# Substitutions in a nanobody designed against endoribonuclease YbeY

The nanobody covered a largely hydrophobic surface of endoribonuclease YbeY from the Patescibacteria group, formed by a helix near the N-terminus, a helix near the C-terminus and the adjoining loops. In the starting design, CDR2 lay across both helices, CDR3 reached from their ends onto the loops, and framework residues met the target's C-terminal tail.

Target sequence: MITVLVRTESHFPVGRNKIQKAVVDALSDTVKRDTEVSVSIVGDRQMKQLNKQYRDKDYATDVLSFGLNDPTHDGTPFVESPDGVLRLGDIVVSYPQAVEEAAAENKMVDDQIVFLVLHGLNHLLGIHHPE

Starting nanobody sequence: EVQLVESGGGLVQPGRSLTLSCAASGFTLGSAVVGWYRQAPGKQRELVAAILGKMEMYADSVKGRFTISRDNAKNSIYLQMNSLRPEDTALYYCAAAEILGFPINNYWGQGTQVTVSS

Co-folded model of the target and the binder:
């Protein structure tokens, strides 16, 4: 079972079902166990705060991801949760950045949001450049 | 030992096509998440294309020109690059993530150079 928890700041019109379907389609043939991922759609103020807090960068960005299963630097294996659920982590997308990027590429905003979510998912799954 | 080996790079003129190949050994691509990345001199490595389950994603700069594919019988992934432009010049890397449990295993190739110039 794949669980996608979608949260938005109150005024952003997002296609929650479109986001959920895209993540389910990306994971359904990829994972072998019950899997959970969180997606948050936020404004630039909150994104800037997160980017500063976790990346030490004092500016907003379009997407951040936070892996709950990131291997530790000392090689200690993750202890699986008692319920056997693979909790991949959190994906945070800036709605204003998605709007700006969608306009620049003449795309629908929901399509850009899905792209950013899949990009963040790709990072949580470990396909990211080393720097 | 797991290896990803890219091939098919080279020097080509603008507007031409190339097909990059990435052969996997030491593991089965099967349901792995796979992708192509590129790095131009002085720039950060960027995603070009990826396959995540049933979903394909492409960088906006290559959409409509590049196609990623996977052939599980040959344990390989491909990048078909059409209508090449000088800005496509980069070192192209194959990458894969194998999600069998924890930790998630990820692998990178050593890269194949693509140069697009007159």
């Amino acid at each position: 079972m794949i669980t996608v928890l979608v949260r938005t700041e109150s005024h952003f019109p997002v296609g929650r079902n479109k986001i959920q379907k895209a993540v389910v389609d990306a994971l359904s043939d990829t994972v072998k166990r019950d899997t959970e991922v969180s997606v948050s759609i936020v404004g630039d103020r909150q994104m800037k705060q997160l980017n500063k807090q976790y990346r030490d960068k004092d500016y907003a960005t379009d997407v951040l991801s936070f892996g709950l299963n990131d291997p530790t630097h000392d090689g200690t294996p993750f202890v699986e949760s008692p319920d056997g659920v693979l909790r991949l982590g959190d994906i945070v997308v800036s709605y204003p950045q998605a709007v700006e990027e969608a306009a620049a590429e003449n795309k629908m905003v929901d399509d850009q949001i899905v792209f950013l979510v899949l990009h963040g998912l790709n990072h949580l799954l470990g396909i990211h450049h080393p720097e | 030992e797991v290896q990803l080996v890219e091939s098919g790079g080279g020097l080509v003129q603008p507007g031409r096509s190339l097909t990059l190949s990435c052969a996997a050994s030491g593991f089965t691509l099967g349901s792995a998440v796979v992708g192509w990345y590129r790095q131009a001199p002085g720039k950060q490595r960027e995603l070009v294309a990826a396959i995540l389950g049933k979903m394909e994603m492409y960088a906006d700069s290559v959409k409509g020109r590049f196609t990623i594919s996977r052939d599980n019988a040959k344990n390989s992934i491909y990048l078909q690059m059409n209508s090449l432009r000088p800005e496509d010049t980069a070192l192209y890397y194959c990458a894969a993530a194998e999600i069998l449990g924890f930790p998630i295993n990820n692998y990178w190739g050593q890269g194949t150079q693509v140069t697009v110039s007159s």

All structures and changes in binding were computed, and none was measured. Residues are numbered sequentially along each chain, not by an antibody convention. Each trial was compared with the parent sequence, meaning the best design at that point.

## 1. E56L

When E56L was made in CDR2, predicted binding went up. Neither glutamate nor leucine kept a steady contact with the target, so any benefit was probably indirect. Nearby, binder Met55 gained packing against target Ala22, while the backbone of binder Gly53 lost a hydrogen bond to target Thr30. The substitution was carried forward.

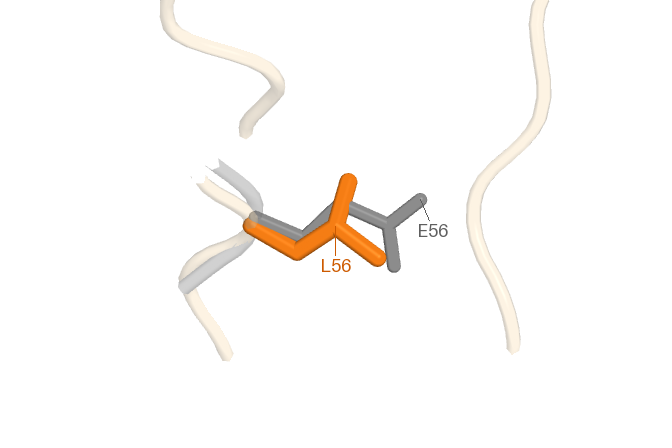
E56L, with no target residue near enough to draw; close-ups show the old side chain in gray, the new one in orange and any target residues in blue. Each close-up shows one of several predicted models, with close polar atoms joined by dashes; the text follows the consensus of the predictions, so the two can differ.

## 2. V33F

The CDR1 substitution V33F was modeled and appeared to impair binding. Valine had rested against target Thr30, Leu125 and Ile127. Phenylalanine gave up Ile127 and added Ala26, Leu27 and Leu121, but the ring may have been too bulky to sit comfortably between the helices. Val33 was retained.

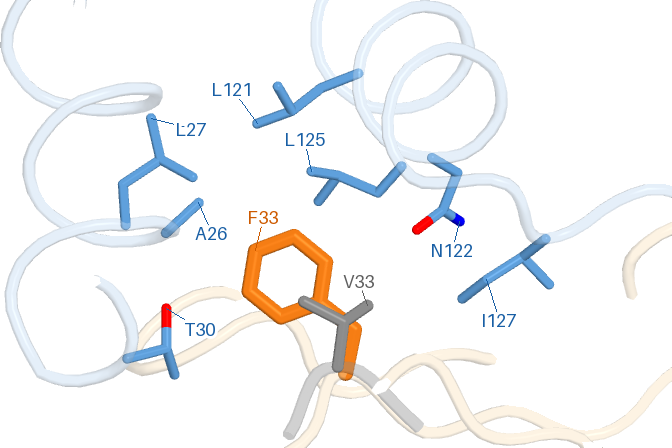
V33F among target Ala26, Leu27, Thr30, Leu121, Leu125 and Ile127.

## 3. I99V

The predicted grip of the I99V variant neither tightened nor loosened. The shorter CDR3 side chain still met target Thr30 but no longer reached Val31 or Leu125, suggesting that this extra reach contributed little. The parent sequence was kept.

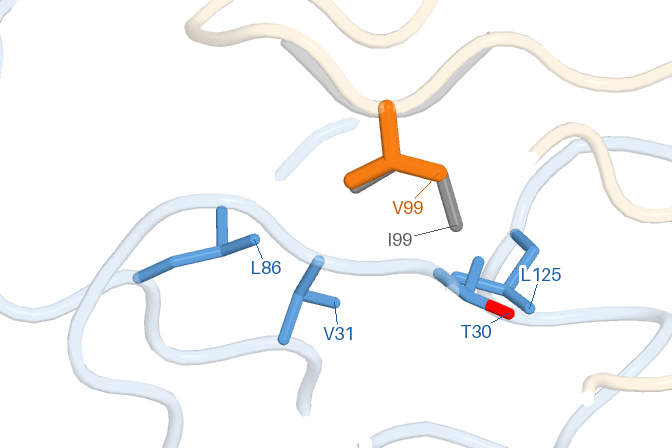
I99V beside target Thr30, Val31, Leu86 and Leu125.

## 4. M55N

With M55N in CDR2, computed binding went down. Methionine had spanned target Ala22, Asp25, Ala26 and Leu118. Asparagine kept only the Leu118 packing and formed a hydrogen bond to the Ala22 backbone, which apparently did not repay the lost nonpolar contact. Met55 stayed in place.

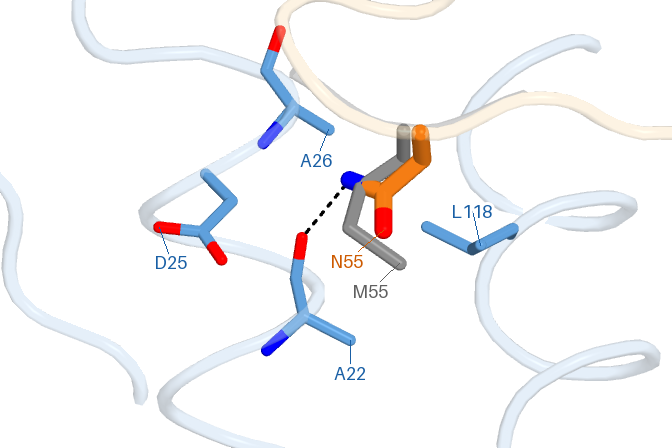
M55N with target Ala22, Asp25, Ala26 and Leu118.

## 5. L52I

Modeling of L52I in CDR2 indicated severely impaired binding. Leucine had fitted against target Ala26, Leu121 and Asn122, whereas the variant could not be placed reliably on the target. Isoleucine has the same size but branches closer to the backbone, so shape probably mattered here. The substitution was dropped.

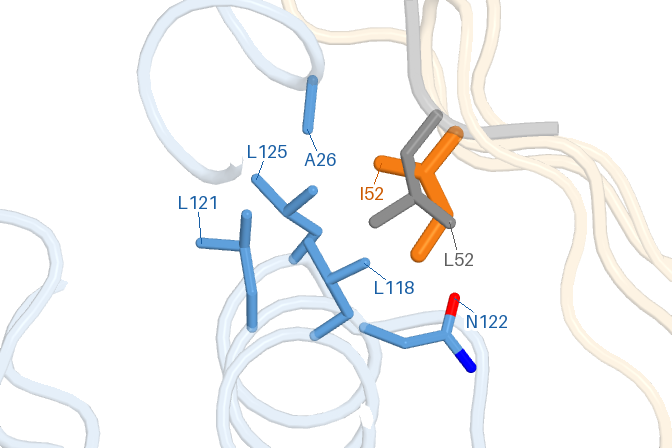
L52I near target Ala26, Leu118, Leu121, Asn122 and Leu125.

## 6. N106V

The modeled grip of the N106V variant loosened. This CDR3 asparagine had hydrogen-bonded to the backbone of target Leu125 and lain against Gly126. A valine side chain cannot form such a bond, although the variant's binding geometry was too uncertain to confirm this explanation. Asn106 was retained.

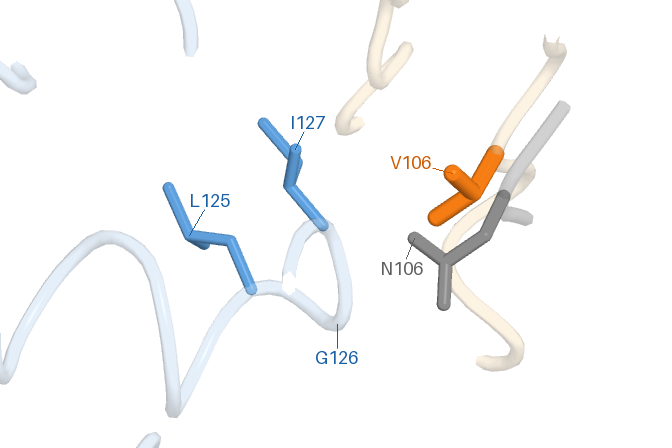
N106V beside target Leu125, Gly126 and Ile127.

## 7. M57L

When M57L was introduced in CDR2, predicted binding rose. Leucine touched target Phe115, Leu118 and His119, just as methionine had, so the contacts alone did not explain the gain. The less flexible leucine may have paid a smaller cost to settle on the helix. E56L/M57L became the parent sequence.

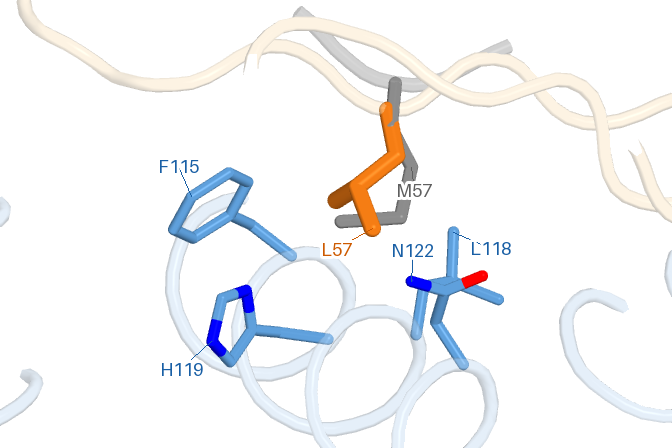
M57L with target Phe115, Leu118, His119 and Asn122.

## 8. A97V

In the model, A97V in CDR3 appeared to weaken binding. Valine kept alanine's contact with target Ile127 and added Leu125, but binder Ile104 lost its own contact with that leucine. The larger residue may therefore have displaced a neighbor. Ala97 was kept.

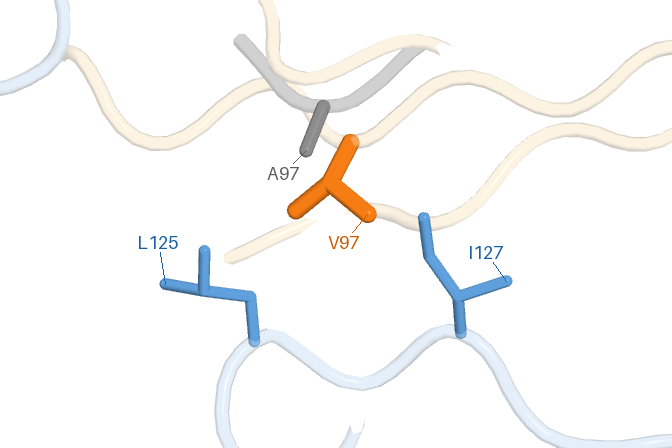
A97V next to target Leu125 and Ile127.

## 9. L52N

The predicted grip of the L52N variant loosened sharply. No dependable arrangement of the complex emerged, leaving the new contacts unknown. A polar amide was presumably a poor replacement for leucine against the nonpolar target residues Ala26 and Leu121. The parent sequence was unchanged.

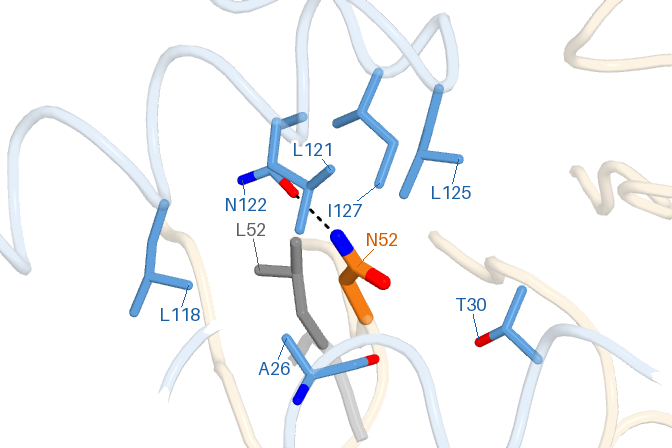
L52N near target Ala26, Thr30, Leu118, Leu121, Asn122, Leu125 and Ile127.

## 10. I104Y

With I104Y in CDR3, computed binding fell. Isoleucine had contacted target Asn69 and Leu125, whereas tyrosine retained only Asn69. The larger, more polar ring seemed less able to nestle against the leucine, and the substitution was not kept.

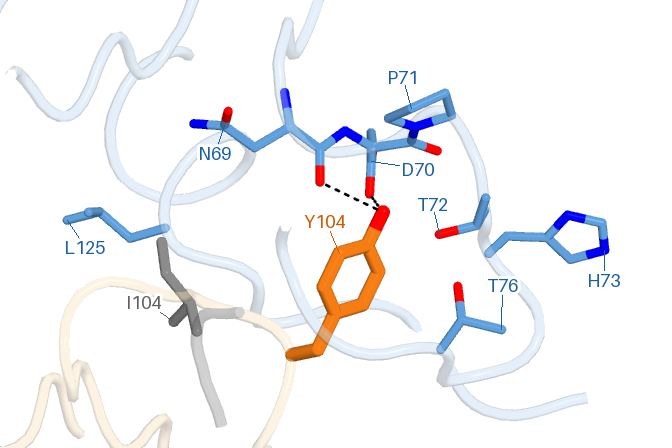
I104Y with target Leu125 and the stretch from Asn69 to His73.

## 11. M55A

M55A was modeled in CDR2 and appeared to impair binding. Alanine only grazed target Leu118 and lost methionine's contacts with Ala22, Asp25 and Ala26. Together with M55N, this suggested that a long nonpolar side chain was needed to bridge the helices. Met55 was again retained.

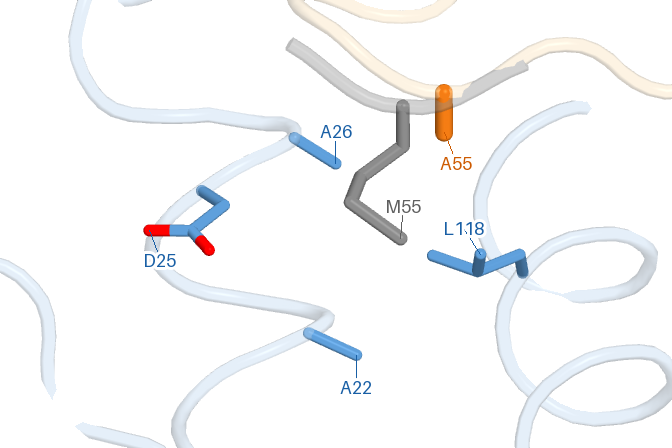
M55A with target Ala22, Asp25, Ala26 and Leu118.

## 12. L52T

The computed grip of the L52T variant was far looser. Its position on the target was uncertain, but the small, polar threonine probably could not reproduce leucine's packing against target Ala26, Leu121 and Asn122. The isoleucine, asparagine and threonine variants together pointed to a need for both leucine's shape and its hydrophobicity. Leu52 remained.

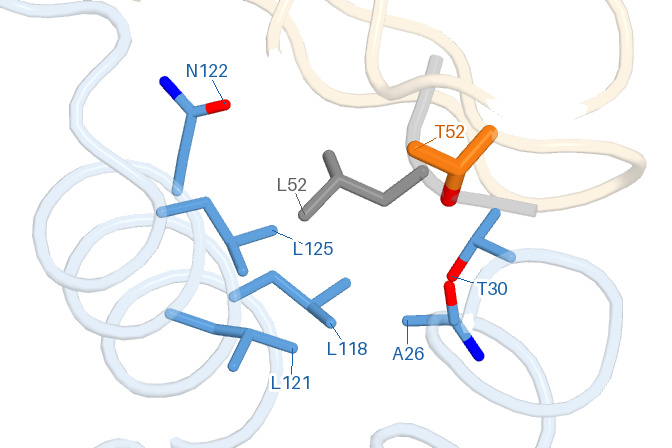
L52T, with the variant laid onto the earlier design's pose, near target Ala26, Thr30, Leu118, Leu121, Asn122 and Leu125.

## 13. N106D

When N106D was made in CDR3, predicted binding declined. Aspartate kept the contact with target Gly126, added Ile127 and hydrogen-bonded to the backbone of His128 instead of Leu125. Like valine, it lacks asparagine's side-chain hydrogen-bond donor, a plausible cause of both declines. The substitution was discarded.

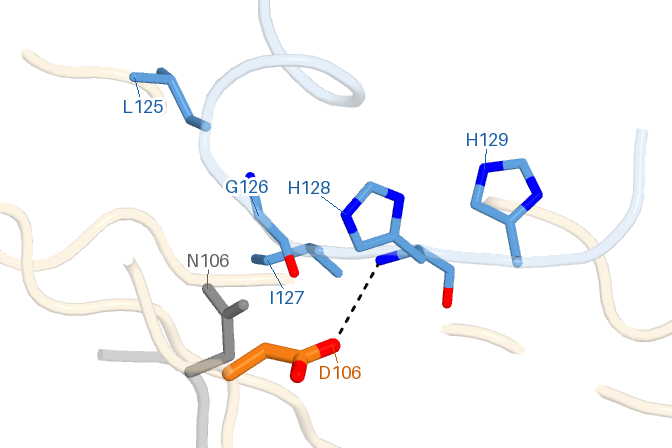
N106D along target Leu125 to His129.

## 14. G101T

Modeling of G101T in CDR3 pointed to greatly impaired binding. Glycine had only brushed target Arg33, and threonine made no persistent contact, so direct interactions did not account for so large a loss. The loop may have required a backbone conformation that glycine adopts more readily. Gly101 was kept.

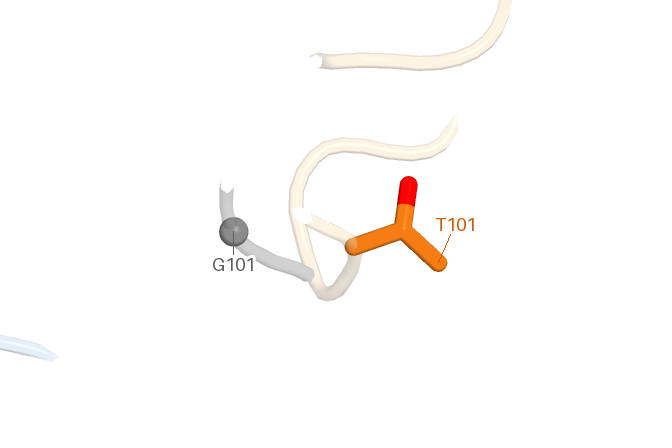
G101T, with the old binder laid onto the new pose and no target residue near enough to draw.

## 15. Y58K

The modeled grip of the Y58K variant was about the same as that of the parent sequence. Tyrosine and lysine each made only glancing contact with target Phe115, consistent with a peripheral role for this CDR2 position. The substitution was not carried forward.

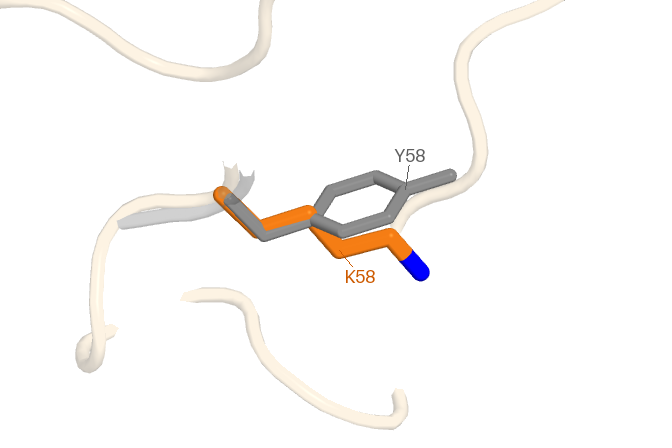
Y58K, with no target residue within drawing distance.

## 16. P103T

With P103T in CDR3, predicted binding went up. Proline had made no lasting contact, whereas threonine settled against Pro77 in a target loop. Elsewhere, binder Ser31 and Ile99 gained contacts with target Thr30, and binder Ala97 with target Leu125, so a shift in the binder's seating may also have helped. E56L/M57L/P103T became the parent sequence.

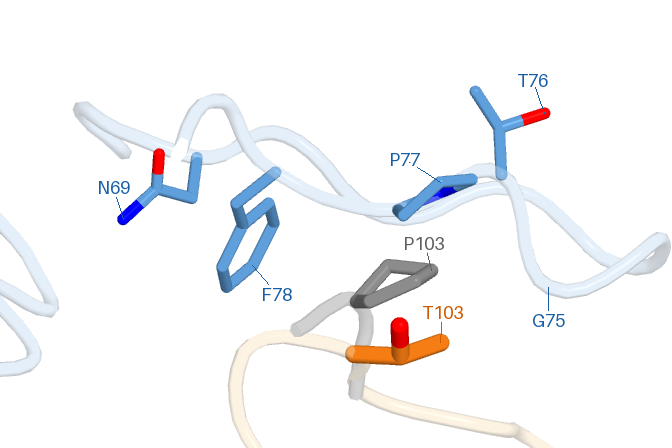
P103T beside target Asn69, Gly75, Thr76, Pro77 and Phe78.

## 17. T28S

The CDR1 substitution T28S was modeled and appeared to leave binding unaffected. Neither residue engaged the target consistently, so removing a methyl group probably cost the interface little. Thr28 was retained.

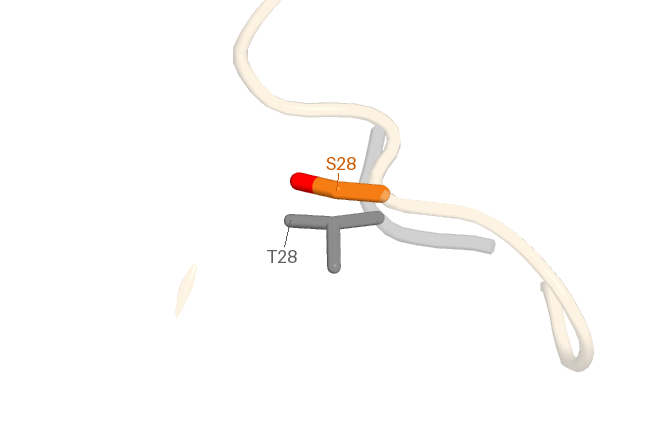
T28S, with no target residue close enough to show.

## 18. L100I

The predicted grip of the L100I variant neither tightened nor loosened. Neither isomer held a stable target contact from this CDR3 position, which may explain why the exchange was tolerated here but not at binder position 52. The parent sequence was kept.

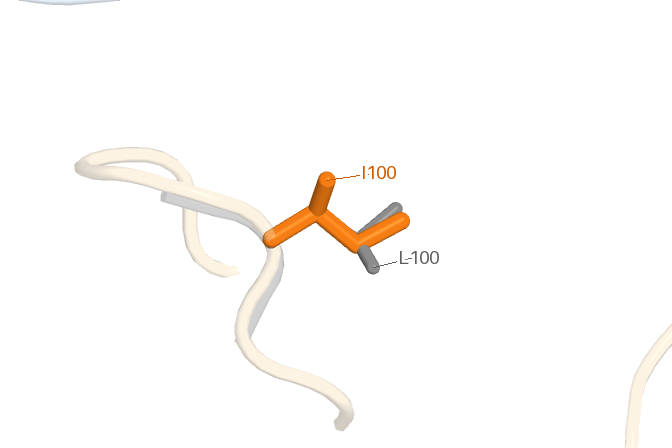
L100I, with no target residue near enough to draw.

## The best design and what the predictions favored

The best design was E56L/M57L/P103T. It was predicted to bind far better than the starting nanobody, and its interface was modeled with moderate confidence.

Final nanobody sequence: EVQLVESGGGLVQPGRSLTLSCAASGFTLGSAVVGWYRQAPGKQRELVAAILGKMLLYADSVKGRFTISRDNAKNSIYLQMNSLRPEDTALYYCAAAEILGFTINNYWGQGTQVTVSS

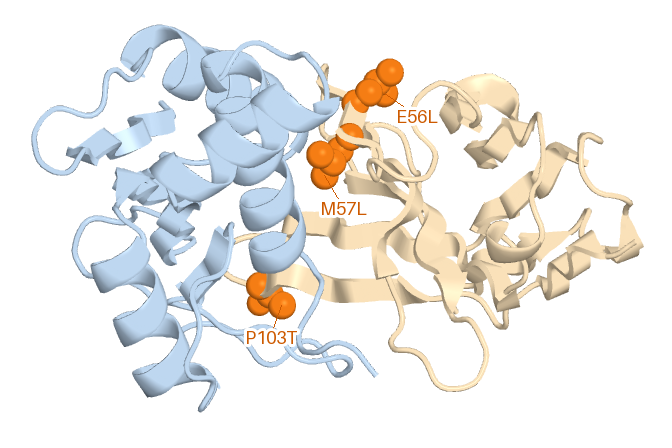
The whole final complex, with the target in pale blue, the binder in pale orange and the side chains changed by E56L/M57L/P103T as orange spheres.

The predictions favored a binder whose CDR2 laid well-fitted nonpolar side chains across the target's helices. Binder Leu52, against target Ala26, Leu121 and Asn122, tolerated none of the replacements tried. Position 55 favored the long methionine bridging target Ala22 and Leu118, and position 57 favored leucine against target Phe115, Leu118 and His119. Leucine was also preferred to glutamate at position 56, despite making no steady contact.

In CDR3, the predictions favored glycine at 101, threonine at 103 beside target Pro77, isoleucine at 104 against target Leu125, and asparagine at 106 to bond with the target backbone. They disfavored extra bulk at binder positions 33, 97 and 104, shorter or polar residues at 52 and 55, and branching near the backbone at 52 and 101. The substitutions tried at 28, 58, 99 and 100 made little predicted difference. On this surface, the fit of a side chain appeared to matter more than how many target residues it touched.